# Nanobody replacements against SmaPI from Serratia

Target sequence: MASSLVLPSAQSLAGEWQVARGDTQCRVALRADKQPAANGYQLQDEQQCLQTLLTAPAAGWRPAPDGIALLQADGATLAFFSRDGDVYRHRIGDEDGLTLKALD

Starting nanobody, numbered sequentially along the chain: EVQLVESGGGVVQPGGSLRLSCAASGFTISDAVLYWYRQAAGIERELIASISPSGSTYYVDSVKGRFTISRDNSENTMYLQMNSLRAEDTGLYYCAAMRIDDDGVFVFYWGQGTLVTVSS

The two are predicted to dock like this:
Amino acid sequence: MASSLVLPSAQSLAGEWQVARGDTQCRVALRADKQPAANGYQLQDEQQCLQTLLTAPAAGWRPAPDGIALLQADGATLAFFSRDGDVYRHRIGDEDGLTLKALD
Amino acid sequence: EVQLVESGGGVVQPGGSLRLSCAASGFTISDAVLYWYRQAAGIERELIASISPSGSTYYVDSVKGRFTISRDNSENTMYLQMNSLRAEDTGLYYCAAMRIDDDGVFVFYWGQGTLVTVSS
Repeated sequence: MASSLVLPSAQSLAGEWQVARGDTQCRVALRADKQPAANGYQLQDEQQCLQTLLTAPAAGWRPAPDGIALLQADGATLAFFSRDGDVYRHRIGDEDGLTLKALD
Repeated sequence: EVQLVESGGGVVQPGGSLRLSCAASGFTISDAVLYWYRQAAGIERELIASISPSGSTYYVDSVKGRFTISRDNSENTMYLQMNSLRAEDTGLYYCAAMRIDDDGVFVFYWGQGTLVTVSS
């Protein structure tokens, strides 16, 4: 028998977030509106900033019990950010990698 | 009733291979995002690989190039092929699935885990 978990609600995580690597910062919106093609929720990156930090444009996001995935429009995972206290982190090799942090 | 049942775990020497299976029942995996997590002693369960309904794969760096996630929708089963195993790969391996239920709510299901021990 599988155990089920209700994920953090999209409404509880929705809002303005910052994705950063070193001195480069992108302000994005995690929305509670669904993105069915991506098996997730909509992400707005109006300045198209995330493609400078990731390998492709991000158009969606998906919660997991231990973190948040940022997604291409078709649902492919670009980066998985693991919860580490108040910040979510995505490591890239030996570097500090990316951080994802909610903005007030 | 939803079930995810892992199998294929065991004891293997460093450098060896294992193939894990995850058989799903109570839902069809074709529309689900599928995952493998692992939990070593004393640490939290961590994502190691995922596969989307369209077949797009994601791996954490520590397993990339050594592990391959796959799905067989006709058998309602997901797999993890593990090659070049190392002692640090020892742990409980969980399959998991995320699907949209009849009310449009995202639900995450866990299996019960299968133990992989890599030791000489």

Every structure and effect on binding described here is a computed prediction, not a measurement.

## Round 1: Y58->Q

Would Y58->Q, in the binder's CDR2, be considered an affinity-maturing change?

Prediction: No, it erodes affinity severely relative to the starting design, our first baseline. Y58 rests against target T77 and F80 and hydrogen-bonds to the F80 backbone. With glutamine, the binder cannot be placed reliably, which suggests that a flexible amide is a poor substitute for the ring and its hydroxyl.

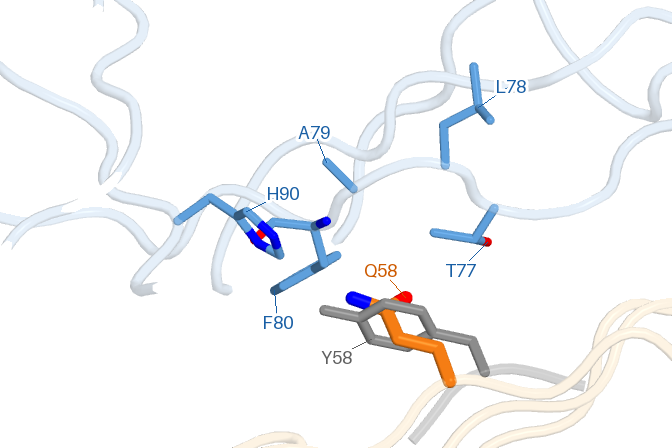
Y58->Q, with the old side chain in gray, the new in orange, and target residues including T77 and F80 in blue. Dashes in these pictures mark polar contacts in a single prediction; the text counts only contacts that most of the models share.

## Round 2: F106->H

Does F106->H, in CDR3, raise, lower or preserve binding?

Prediction: It lowers binding. F106 lies against target N39, G40 and Y41. Histidine instead meets target L7, Y41 and P63, and hydrogen-bonds to Y41. The new bond apparently does not make up for losing the larger, less polar ring.

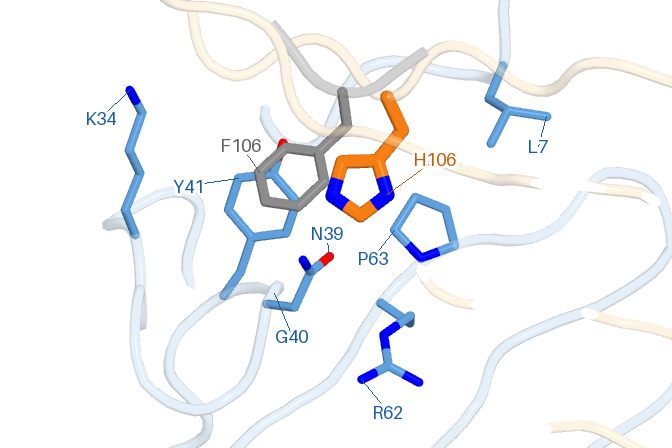
F106->H among target L7, N39, G40, Y41 and P63.

## Round 3: V33->T

Does V33->T, in CDR1, favour binding or disfavour it?

Prediction: It disfavours binding. V33 touches target N39 and R62. Threonine hydrogen-bonds to both and still leans on R62, but burying a hydroxyl may cost more than those bonds repay. Elsewhere, binder L4 and Y109 leave target A2 and S4, and binder F108 loses its backbone bond to target L5.

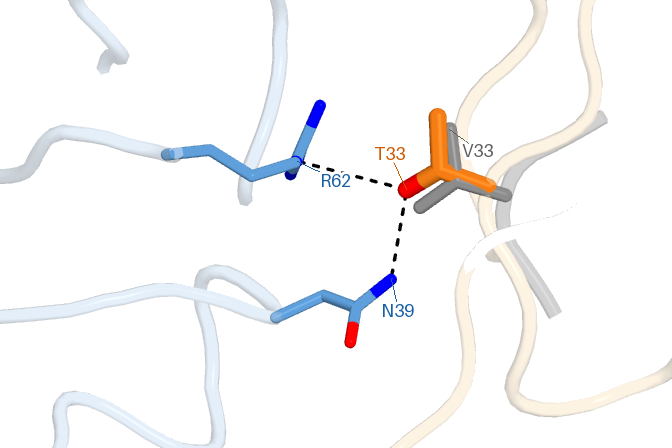
V33->T beside target N39 and R62.

## Round 4: F108->W

Would F108->W, in CDR3, mature affinity?

Prediction: No, affinity falls sharply. F108 sits against target L7 and P65 and forms a backbone hydrogen bond with target L5. Tryptophan adds target A64 but loses that bond. Binder Y58 gains target H90, while binder L4, V33 and P53 lose target A2, R62 and N39, respectively. The larger ring seems to shift the wider interface.

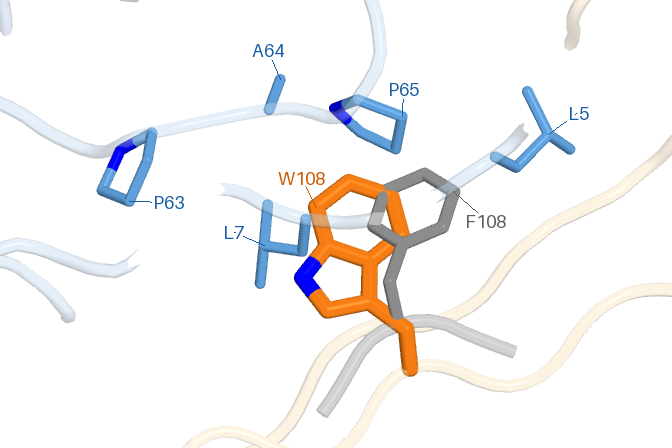
F108->W near target L5, L7, A64 and P65.

## Round 5: F108->Y

Is binding raised, lowered or preserved by F108->Y in CDR3?

Prediction: It is greatly lowered. Tyrosine keeps both the backbone bond to target L5 and the packing against L7 and P65, so the contacts do not explain the drop. One possibility is that this nonpolar patch accommodates a hydroxyl poorly.

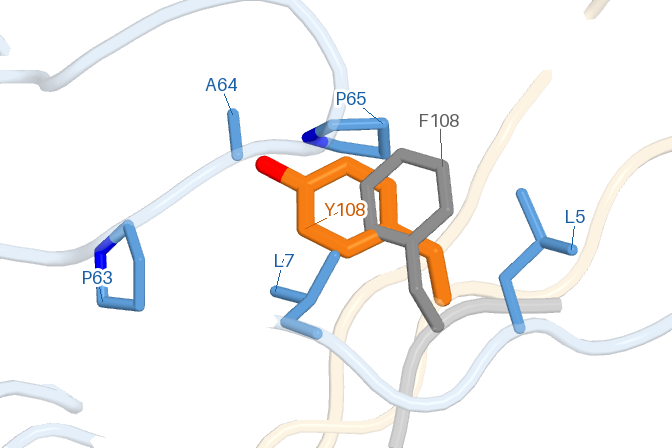
F108->Y near target L5, L7 and P65.

## Round 6: M98->I

Is binding favoured or disfavoured by M98->I in CDR3?

Prediction: It is disfavoured. Both side chains touch target L7 and R62, leaving no obvious cause. Isoleucine branches close to the backbone and may be harder to fit here than flexible methionine.

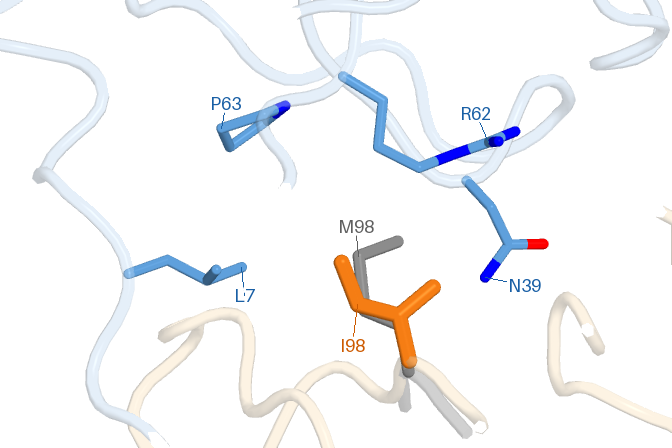
M98->I beside target L7 and R62.

## Round 7: S52->R

Would S52->R, in CDR2, count as affinity-maturing?

Prediction: No, it erodes affinity badly. S52 only grazes target G75, and the arginine variant has no dependable bound arrangement. A position that makes little contact may still lack room for a long, charged side chain.

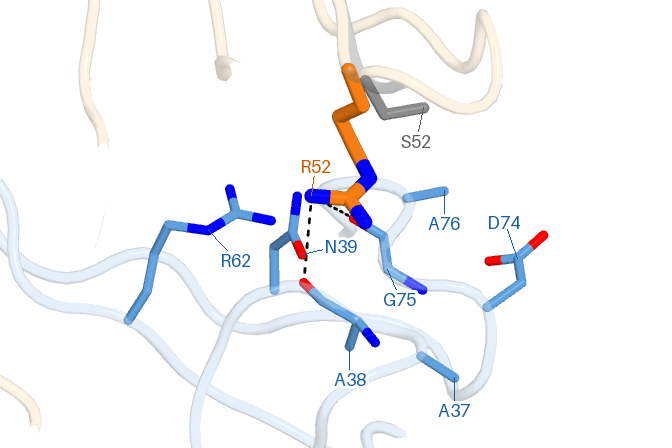
S52->R with target N39, R62, D74, G75 and A76.

## Round 8: Y58->N

Does Y58->N, in CDR2, raise, lower or preserve binding?

Prediction: It lowers binding steeply. Where tyrosine engages target T77 and F80, asparagine leaves the binder's placement uncertain. It is probably too short to reach the F80 backbone and, like glutamine, offers no aromatic surface.

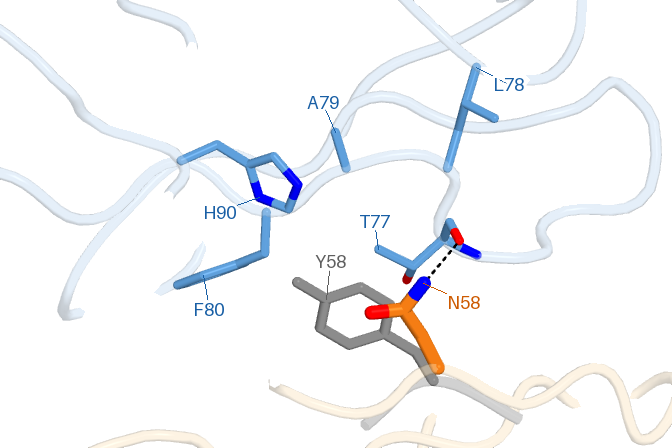
Y58->N near target T77, F80 and H90.

## Round 9: S56->V

Does S56->V, in CDR2, favour binding or disfavour it?

Prediction: It strongly disfavours binding. Serine and valine both rest on target A76, so the contacts give no explanation. Valine's branched, nonpolar side chain may suit this loop's shape or its exposure to water less well.

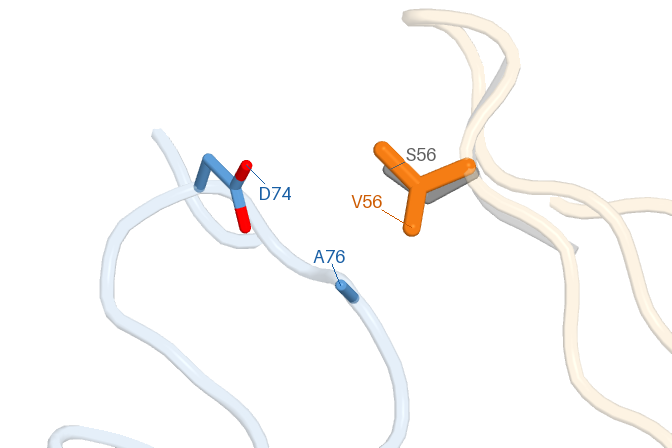
S56->V beside target D74 and A76.

## Round 10: D31->Y

Is D31->Y, in CDR1, an affinity-maturing replacement?

Prediction: No, affinity stays about flat, and the starting design remains the baseline. Either residue merely brushes target N39. The side chain probably faces solvent, where an added ring has little to engage.

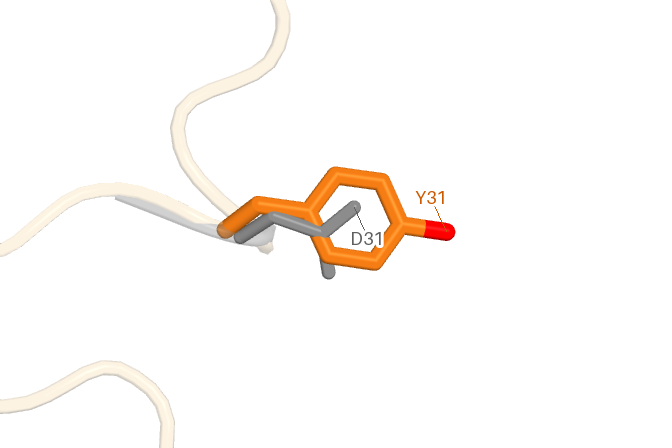
D31->Y, with no target residue close enough to be drawn.

## Round 11: S52->Y

Is binding raised, lowered or preserved by S52->Y in CDR2?

Prediction: It is sharply lowered. Serine sits at the edge of contact with target G75, whereas tyrosine yields no trustworthy complex. Arginine and tyrosine differ chemically but are both large, which points to crowding.

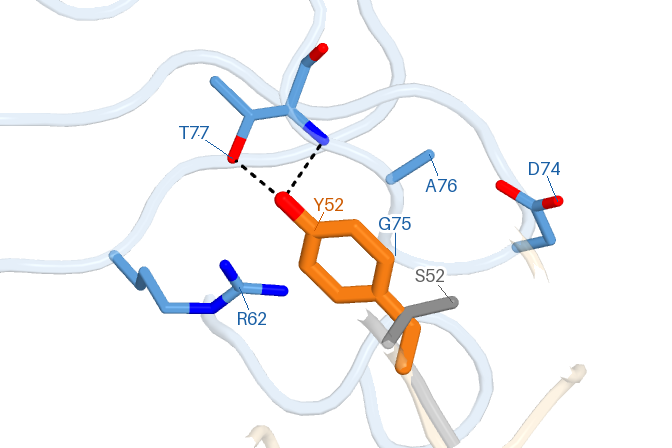
S52->Y near target R62, D74, G75 and A76.

## Round 12: S50->V

Is binding favoured or disfavoured by S50->V in CDR2?

Prediction: It is favoured, and V50 joins the baseline. Both residues only skim target T77, and binder L4 loses its contact with target A2, so the contacts do not account for the gain. Valine favours beta strands and may steady the binder's own structure.

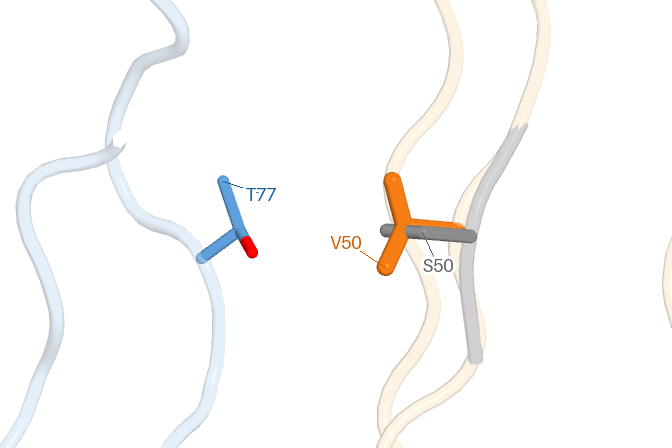
S50->V beside target T77.

## Round 13: F108->L

Would F108->L, in CDR3, mature affinity?

Prediction: No, it erodes affinity relative to the V50 baseline. Leucine retains the backbone bond to target L5 and the contacts with L7 and P65. The partners are unchanged, but leucine may cover them less snugly than a flat ring.

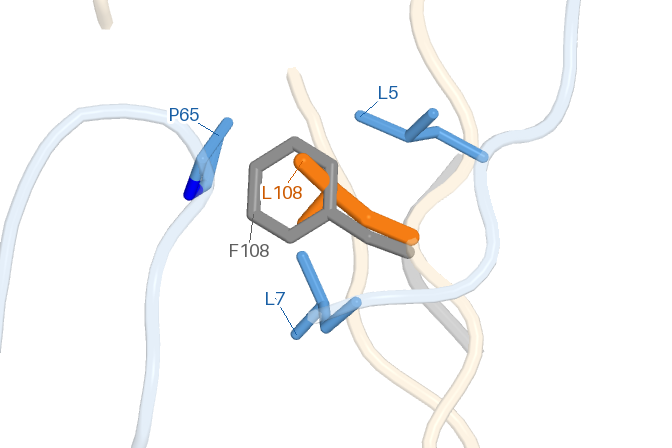
F108->L near target L5, L7 and P65.

## Round 14: P53->S

Does P53->S, in CDR2, raise, lower or preserve binding?

Prediction: It raises binding, and S53 is carried forward with V50. Proline simply rests against target N39, while serine hydrogen-bonds to it. A polar partner plausibly suits that amide better, and removing proline may also let the loop relax.

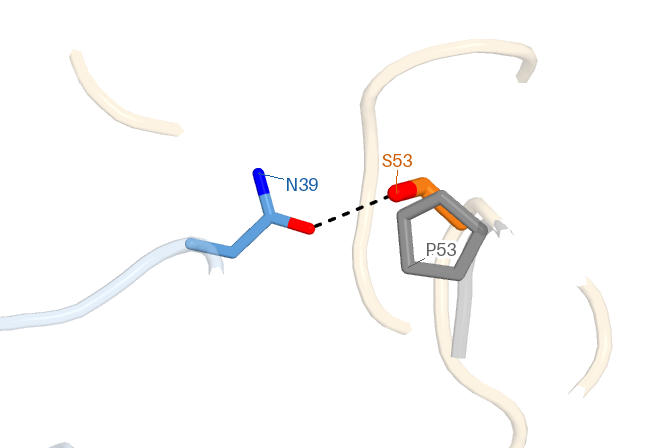
P53->S beside target N39.

## Round 15: I100->F

Does I100->F, in CDR3, favour binding or disfavour it?

Prediction: Neither, it seems, so the baseline keeps I100. Isoleucine touches target N39, and phenylalanine reaches K34 and Y41 as well. Covering more of the target does not necessarily improve a design.

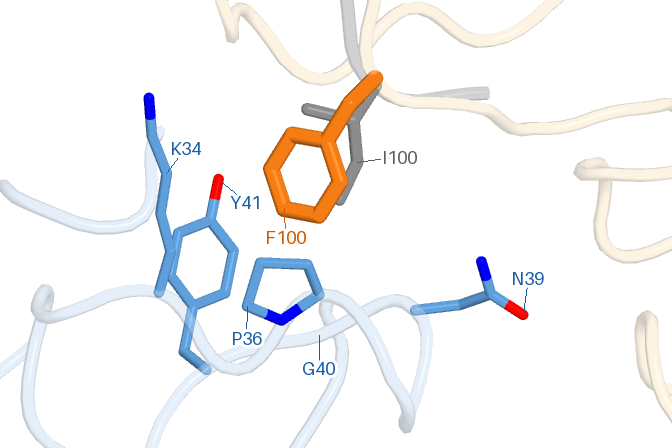
I100->F among target K34, N39 and Y41.

## Round 16: Y58->H

Would Y58->H, in CDR2, count as affinity-maturing?

Prediction: No, it erodes affinity heavily. In this baseline, Y58 spans target T77, A79 and F80 and bonds to the F80 backbone. Histidine keeps only T77. A ring alone appears insufficient without tyrosine's reach and hydroxyl.

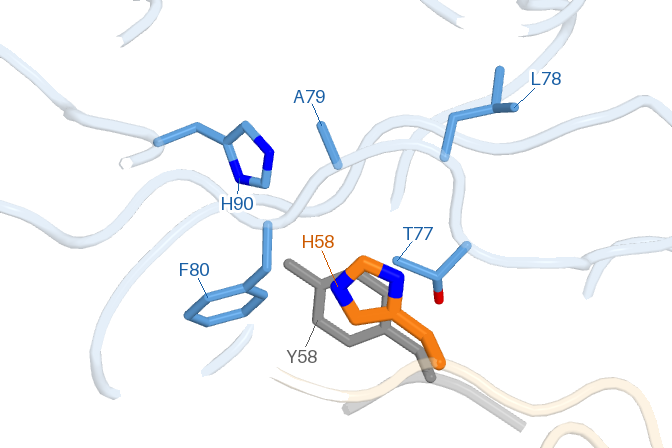
Y58->H near target T77, A79 and F80.

## Round 17: G104->D

Is binding raised, lowered or preserved by G104->D in CDR3?

Prediction: It is roughly preserved, and G104 stays. The glycine backbone hydrogen-bonds to target Y41 in this baseline, whereas aspartate finds no lasting partner on the target. That bond therefore looks dispensable.

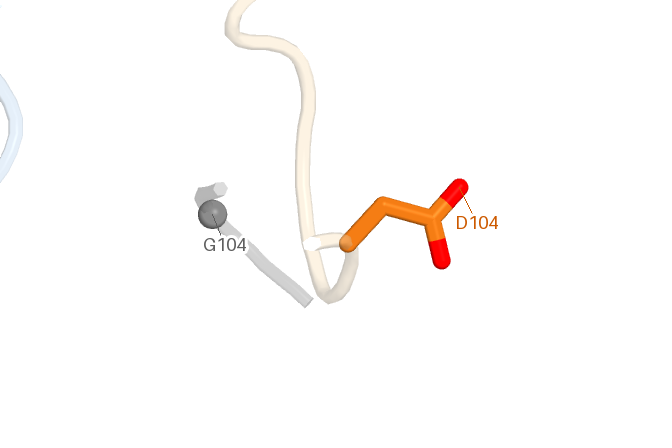
G104->D, with the old binder laid onto the new pose and no target residue near enough to be drawn.

## Round 18: M98->S

Is binding favoured or disfavoured by M98->S in CDR3?

Prediction: It is favoured, and S98 enters the baseline. Methionine presses against target L7 and R62, while serine hardly reaches R62. Binder F106 also leaves target N39 and G40. Lost contacts alone do not explain a gain, but a smaller residue may let CDR3 settle more comfortably, which would also fit isoleucine's poorer result.

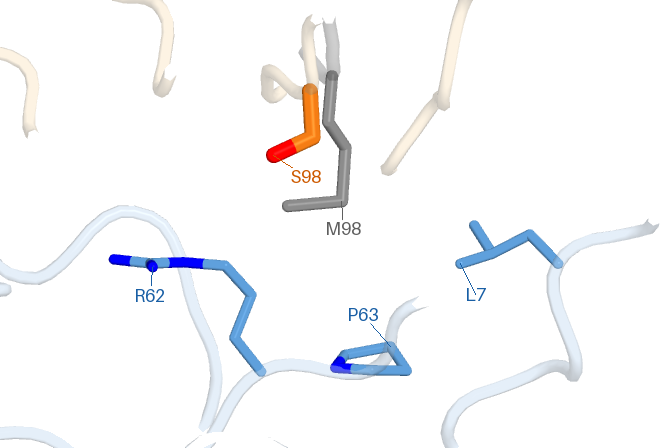
M98->S beside target L7, R62 and P63.

## Round 19: F108->I

Is F108->I, in CDR3, an affinity-maturing replacement?

Prediction: No, affinity drops steeply, so F108 stays. Phenylalanine now covers target L7, A64 and P65. Isoleucine misses A64, and binder D31 loses its backbone bond to target N39. Together with the other replacements here, this suggests that shape matters as well as hydrophobicity.

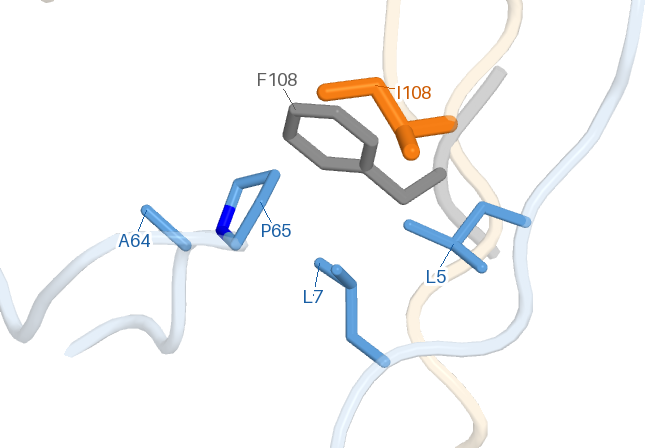
F108->I near target L7, A64 and P65.

## The best design

The best design combines S50->V, P53->S and M98->S. It is predicted to bind far better than the start, and its interface is modelled with confidence.

Final sequence: EVQLVESGGGVVQPGGSLRLSCAASGFTISDAVLYWYRQAAGIERELIAVISSSGSTYYVDSVKGRFTISRDNSENTMYLQMNSLRAEDTGLYYCAASRIDDDGVFVFYWGQGTLVTVSS

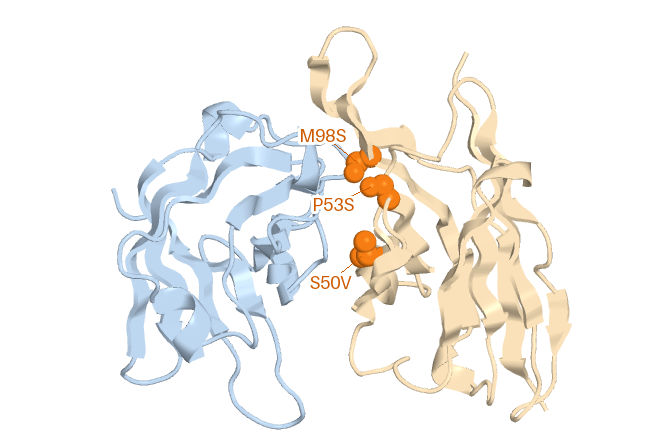
The whole final complex, with the target pale blue, the binder pale orange and the side chains that differ from the start as orange spheres.

## What SmaPI wants from a binder

The predictions favour an interface carried by aromatic side chains at binder positions 58, 106 and 108. In the final complex, Y58 lies against target T77, F80 and H90, hydrogen-bonding to H90 and the F80 backbone. F106 covers target L7, Y41, R62 and P63. F108 fits against target L7, A64 and P65, and phenylalanine outperforms every alternative tried there.

The framework also takes part, although no round tests it. Binder Y37 hydrogen-bonds to target D66, binder L47 touches target F80, and binder D61 and W110 bond to the backbones of target G93 and L5, respectively.

Around these anchors, the predictions favour modest side chains on the binder: valine at 33 and 50, and serine at 52, 53, 56 and 98. The bond from S53 to target N39 does not persist in the final complex, so it may not be the whole reason serine suits that position. The replacements tried at binder 31, 100 and 104 make little predicted difference.

The predictions argue against bulk at binder 52, branching at 56 or 98, and exchanging the aromatic anchors for near relatives. They also caution against trading nonpolar packing at 33 or 106 for a new hydrogen bond.